Mutational analysis of a minibinder against an MPN domain-containing protein

The target is an MPN domain-containing protein with the sequence: MTRPDDVHNLLQAVLAQESRIDQDKEYFWVLLLDNRQCIKVLDLVTLGLVNQSLVHPREVFTRAIAHRCSSIIIAHNHPSGIVRPSDEDIRVTERLQSAGEIIDIKVIDHIITTTRDYYSFKQEGLL

The starting minibinder has the sequence: SSMSQDEEYEEFLRMGRDLKALLKENGIDIKNISEKAYLDLAEEYGFDPDMAKEMFDLLKERMSQ

The predicted pose of the binder on its target:
């Protein structure tokens, strides 16, 4: 079963392989989980988001359906180093949670990661 | 020029939720509904047919698993 710090450590290792310029961009990932809620696939949905409203529920859930997953974790980084979710982060989370309820694929958590720390929507009661 | 992207996403989700609830209330298993029947239902309730097809395609693929 995947914990929030497991997601944080994985994504920071992934980001550490990017150039310094690319490390300062916002990445939005979907972690496709197996039936034991272990990470099966780490999938990059968008890079260098101008507006997180571009994360369409169809794109997220099409990937999960293709991999036969019944649950996902969503994640993104804040290059600023501030883990606090924005209002847009909250709205995207609510939108994807609603879509997951319709499609019967549960959004388990949303993880915001920085080089120093992480924020878990589930741990903070927003999921 | 018309609906914002946020408004389109919210309408998409509202349609999916409303039609799912309507099918459940009428004892219809979403696994067994045809594309035509789903799109006809969406049109009856005033939903955009392209939006309805997008939702149907997701549901059909998901439920076939």
């Amino acid at each position: 079963m995947t914990r929030p710090d497991d997601v944080h450590n994985l994504l920071q290792a992934v980001l550490a392989q990017e150039s310094r310029i690319d490390q300062d961009k916002e990445y939005f990932w979907v972690l496709l989980l197996d039936n034991r809620q272990c990470i099966k696939v780490l999938d990059l949905v968008t890079l260098g988001l101008v507006n997180q409203s571009l994360v369409h529920p169809r794109e997220v859930f099409t990937r999960a359906i293709a991999h036969r997953c019944s649950s996902i974790i969503i994640a993104h980084n804040h290059p600023s180093g501030i883990v606090r979710p924005s209002d847009e982060d909250i709205r995207v989370t609510e939108r994807l949670q609603s879509a997951g309820e319709i499609i019967d694929i549960k959004v388990i958590d949303h993880i915001i990661t920085t080089t120093r720390d992480y924020y878990s929507f589930k741990q903070e009661g927003l999921l | 020029s018309s609906m914002s992207q946020d408004e389109e996403y919210e309408e998409f989700l509202r349609m999916g939720r409303d039609l799912k609830a309507l099918l459940k209330e009428n004892g219809i298993d979403i696994k067994n509904i045809s594309e035509k029947a789903y799109l006809d239902l969406a049109e009856e309730y005033g939903f955009d047919p392209d939006m309805a097809k997008e939702m149907f395609d997701l549901l059909k693929e998901r439920m076939s698993q």

All structures and binding outcomes described here are computational predictions, and none has been measured experimentally.

The first candidate, E54A, scores far below the starting design. Binder E54, on helix 3, lies against target R58 and forms a salt bridge with it. Alanine has neither the charge nor the reach to do so, which may explain why no reliable complex is predicted.

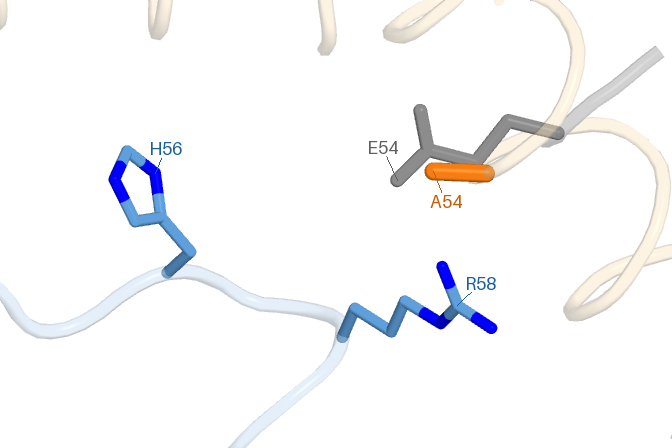
E54A near target H56 and R58, with the old side chain in gray, the new one in orange and target residues in blue. Throughout, dashed lines are the polar contacts of just the one model drawn; the discussion ignores those that don't recur across predictions.

R62K also scores far below the starting design. Binder R62, on helix 3, rests on target I65, I103 and I105, hydrogen bonds to the backbone of I103 and D104, and forms a salt bridge with D104. The mutant cannot be placed with confidence. Since lysine keeps the charge, the broad guanidinium group, with its several hydrogen bond donors, probably matters.

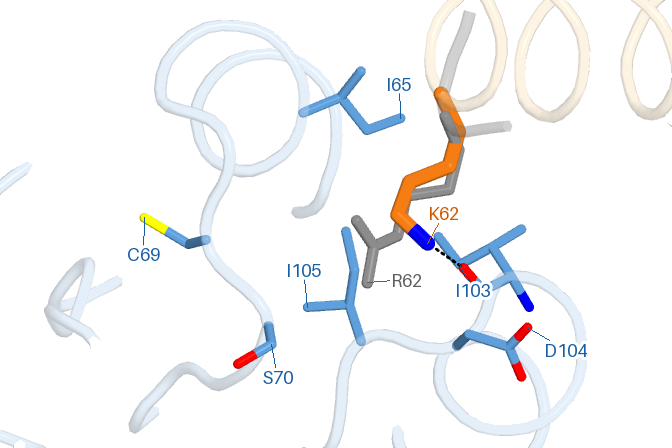
R62K with target I65, I103, D104 and I105.

With L59K, the design falls far below the start. Binder L59 contacts target I102 and I103. The mutant's placement is uncertain, but a charge would plausibly be costly to bury against these isoleucines.

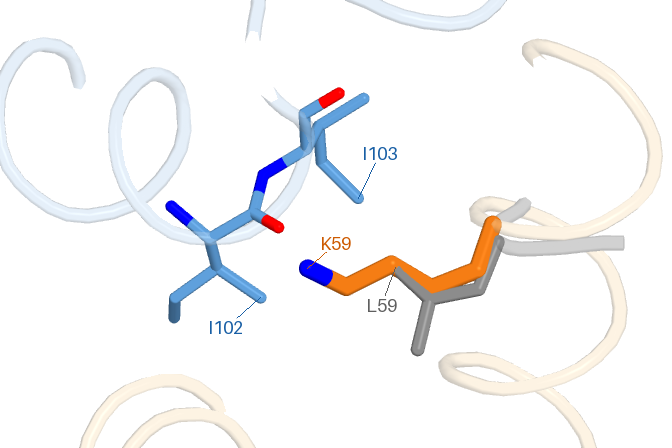
L59K superimposed on the earlier design's pose, beside target I102 and I103.

Q65D, at the binder's C terminus, likewise scores far below the start. The glutamine hydrogen bonds to the backbone of target I65 and lies against R68. No dependable binding mode emerges for aspartate, whose shorter side chain might attract R68 but cannot donate that hydrogen bond.

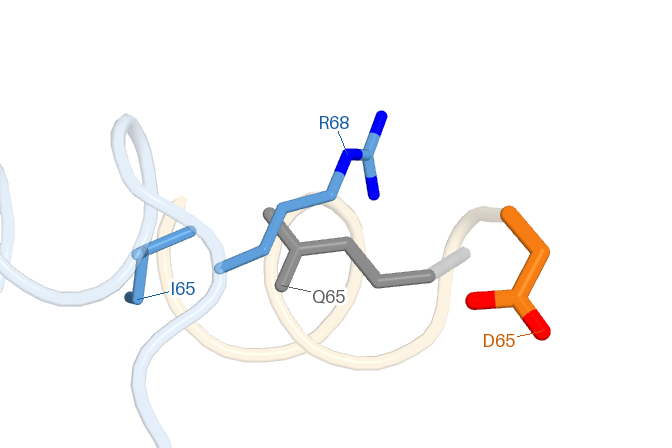
Q65D beside target I65 and R68.

The next candidate, E54D, scores below the starting design. Aspartate retains the salt bridge to target R58, while binder F12 gains contact with target P57 and binder L13 with target S98. However, binder R62 loses its salt bridge to target D104. The shorter acid may reach R58 only at some cost to the fit further along helix 3.

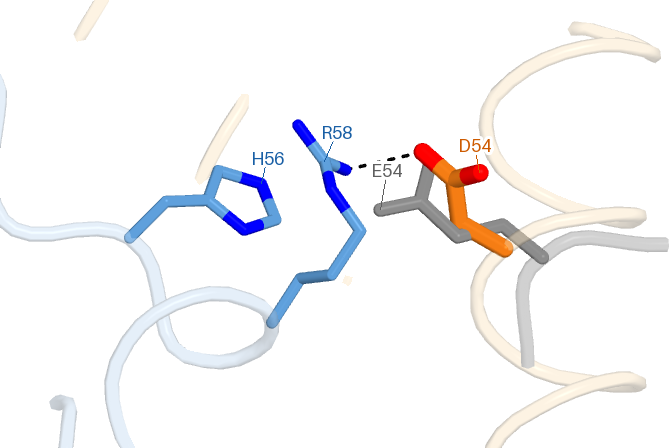
E54D near target H56 and R58.

Combining two aromatic mutations, L58F+R62Y, puts the design far below the start. Binder L58 originally sits among target R58, I65 and I103, and the candidate yields no trustworthy complex. Phenylalanine may crowd this site, and tyrosine cannot reproduce the polar network of binder R62, but the effects cannot be separated.

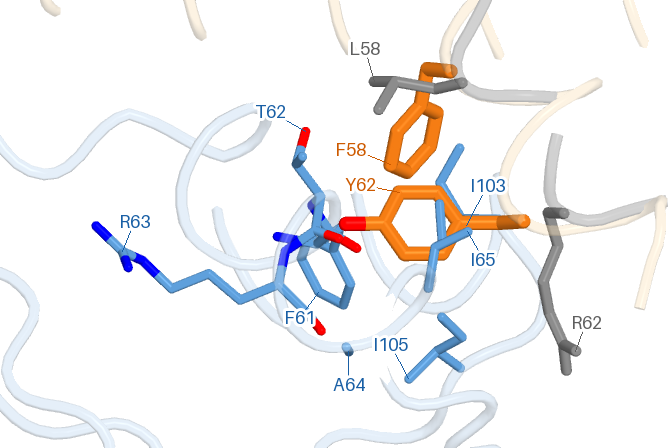
L58F+R62Y superimposed on the earlier design's pose, near target F61, T62, I65, I103 and I105.

L13P+R17N scores far below the start as well. On helix 1, binder L13 contacts target R95, A99 and I102, while binder R17 hydrogen bonds to target S98 and leans on I102. Proline is likely to distort the helix and asparagine may fall short of S98. Either could account for the uncertain placement of the mutant.

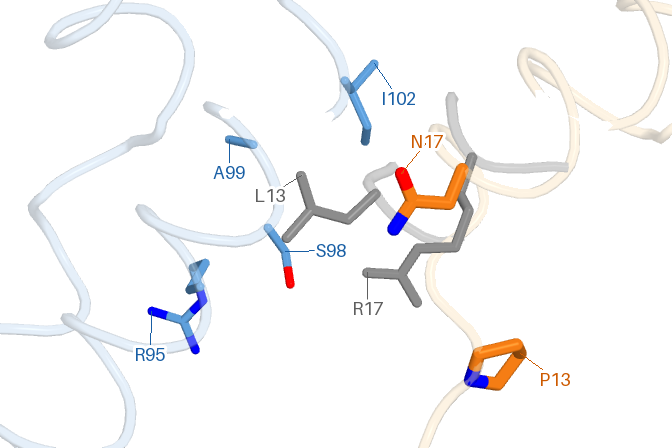
L13P+R17N superimposed on the earlier design's pose, with target R95, S98, A99 and I102.

E10D scores above the starting design and becomes the parent sequence. Binder E10, on helix 1, only grazes target R95, whereas D10 forms a salt bridge with it. The charge is unchanged, so the shorter side chain appears to position its carboxylate better.

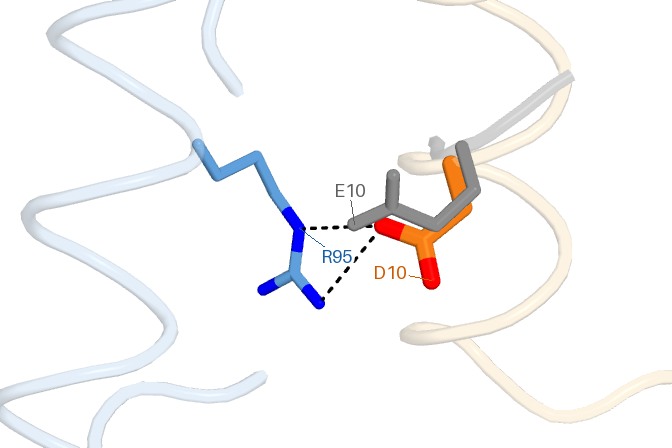
E10D beside target R95.

On this background, R62K scores below the parent sequence. Lysine still contacts target I65, I103 and I105, but makes neither the backbone hydrogen bonds nor the salt bridge to D104. Binder K20 picks up a salt bridge to D104, and binder L59 loses contact with target I102. This supports the inference that charge and packing alone cannot replace arginine here.

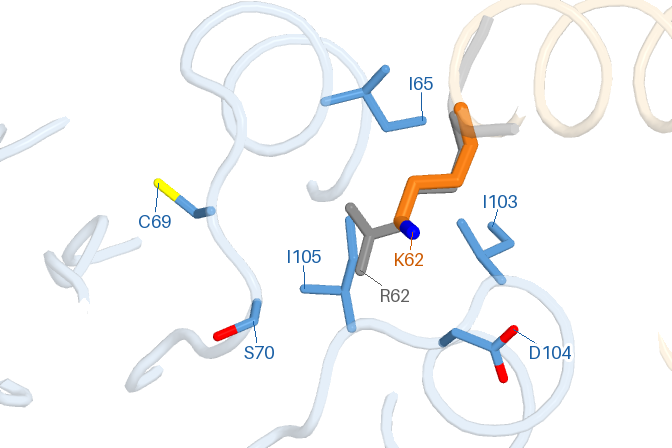
R62K in the E10D background, with target I65, I103, D104 and I105.

The pair E54D+R62M lands far below the parent sequence. Methionine could suit the target isoleucines around binder position 62, but offers no charge or side-chain donor for I103 and D104. The acid facing target R58 is shortened too, and without a reliable structure the loss cannot be apportioned.

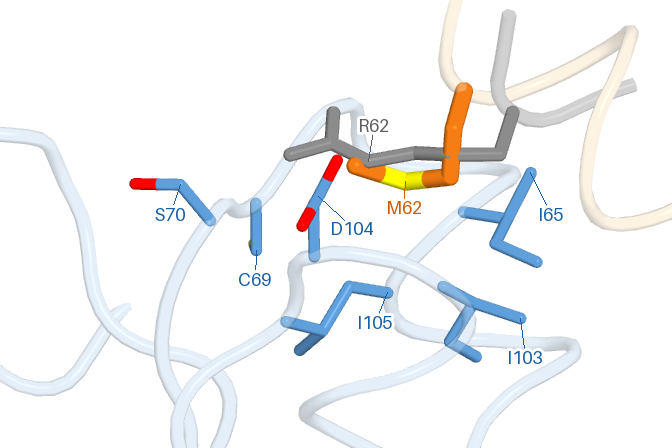
R62M, from E54D+R62M, with target I65, I103, D104 and I105.

D6E scores above the parent sequence and is carried forward with E10D. Binder D6, on helix 1, forms a salt bridge only with target R95. The longer glutamate pairs with both R91 and R95, and also touches and hydrogen bonds to S53, while binder Y9 gains contact with target L54. The added reach seems to let one residue engage a target helix and the adjacent loop.

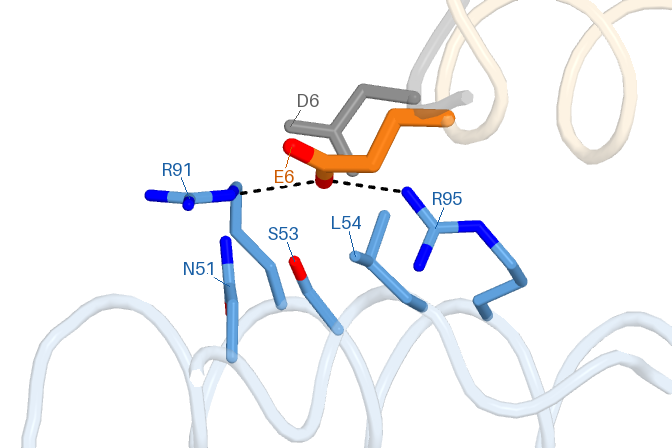
D6E with target S53, L54, R91 and R95.

For M51L+E54D, the result is far below the new parent sequence. Binder position 51 makes no persistent target contact as either residue, and D54 keeps the salt bridge to target R58, so the contacts do not explain the drop. E54D is unfavorable alone in the starting design, and M51L might additionally disturb the binder's own packing.

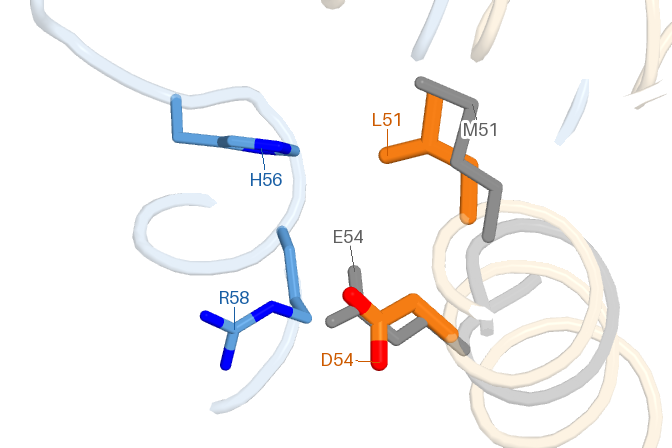
M51L+E54D, with target H56 and R58.

Q5P+R62K also scores far below the parent sequence. Binder Q5 only brushes target L54, and proline sits more closely against it. K62 again lacks the polar bonds to target I103 and D104, and target I65 loses packing with binder L58 while gaining it with binder Q65. Given its effect alone, R62K is a likely contributor, although proline may also strain helix 1.

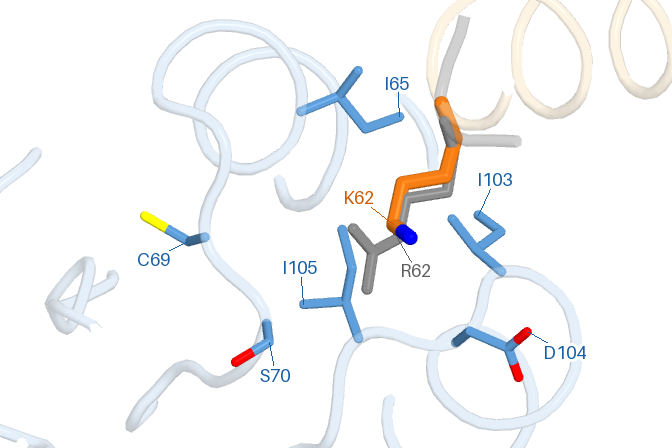
R62K, from Q5P+R62K, with target I65, I103, D104 and I105.

Introducing two tyrosines, E6Y+Q65Y, leaves the candidate below the parent sequence. Binder Y6 lies against target S53 and R95 but gives up the glutamate's hydrogen bond and salt bridges. Binder Y65 trades the hydrogen bond to target I65 for packing and hydrogen bonds with R68 and C69, and the backbone of binder S64 also bonds to R68. Binder R62 now rests against target D104 but loses its I65 contact and I103 hydrogen bond, and binder Y9 parts from target L54. The new contacts apparently do not offset those lost.

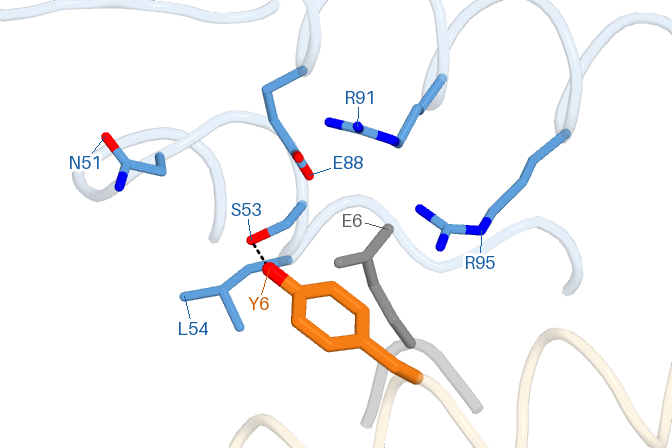
E6Y, from E6Y+Q65Y, with target S53, L54, R91 and R95.

The reversion D10E scores far below the parent sequence. Binder position 10 loses its salt bridge to target R95, and binder E6 disengages from target S53. Aspartate thus seems both to hold R95 and to help seat the nearby glutamate.

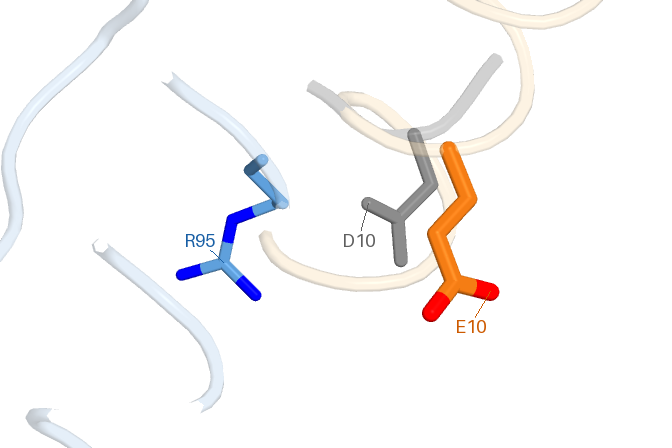
D10E beside target R95.

L13V+E61A scores above the parent sequence, and both mutations are retained. Binder L13 contacts target P57, R95, A99 and I102 in the parent, whereas V13 rests on S98 and binder F12 gains contact with P57. On helix 3, binder E61 lies against target I65, which A61 scarcely reaches. Valine may let helix 1 settle differently, and alanine favors helices, but neither mutation is tested alone, so neither can be credited.

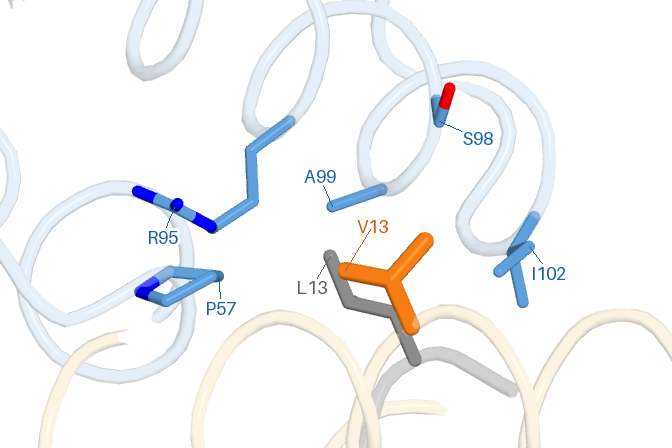
L13V, from L13V+E61A, with target P57, R95, S98, A99 and I102.

The best design, D6E+E10D+L13V+E61A, scores far above the start and has a confidently predicted interface. Its sequence is: SSMSQEEEYDEFVRMGRDLKALLKENGIDIKNISEKAYLDLAEEYGFDPDMAKEMFDLLKARMSQ

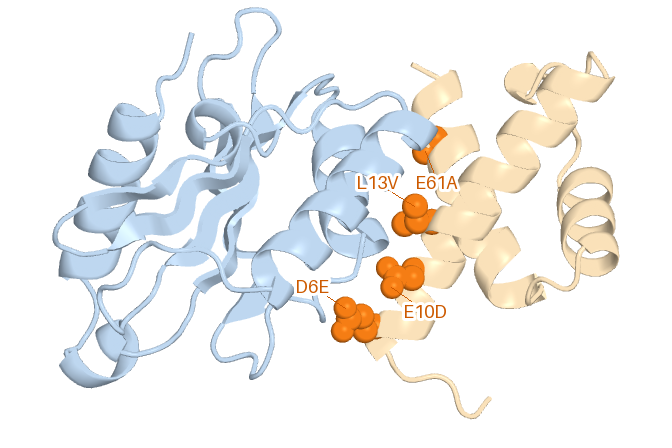
The final complex, with the target in pale blue, the binder in pale orange and the side chains of D6E+E10D+L13V+E61A as orange spheres.

The predictions favor a binder that covers the target's hydrophobic patch at I65, I102, I103 and I105 and meets the nearby arginines with acids of suitable length. On helix 1, this means glutamate at position 6 for target R91, R95 and S53, and aspartate at position 10 for R95. In the best design, the aromatic binder residues Y9 and F12 lie along target L54 to P57, a compact valine at position 13 meets target S98, and the long side chains of binder R17 and K20 donate hydrogen bonds to target S98 and the backbone of E101 and I102, respectively.

On helix 3, the predictions favor glutamate at position 54 for target R58, nonpolar M55, L58 and L59 over the isoleucines, and arginine at position 62, which combines packing with polar bonds to target I103 and D104. A terminal glutamine bonds to the backbone of target I65, while position 61 accepts alanine, at least alongside V13. The predictions disfavor shortening or removing the acid at 54, lengthening the acid at 10, placing lysine at 59 or aspartate at 65, and replacing R62 even with lysine. Prolines in helix 1 and new aromatic residues at 6, 58, 62 and 65 also fare poorly, although that evidence comes only from paired mutations.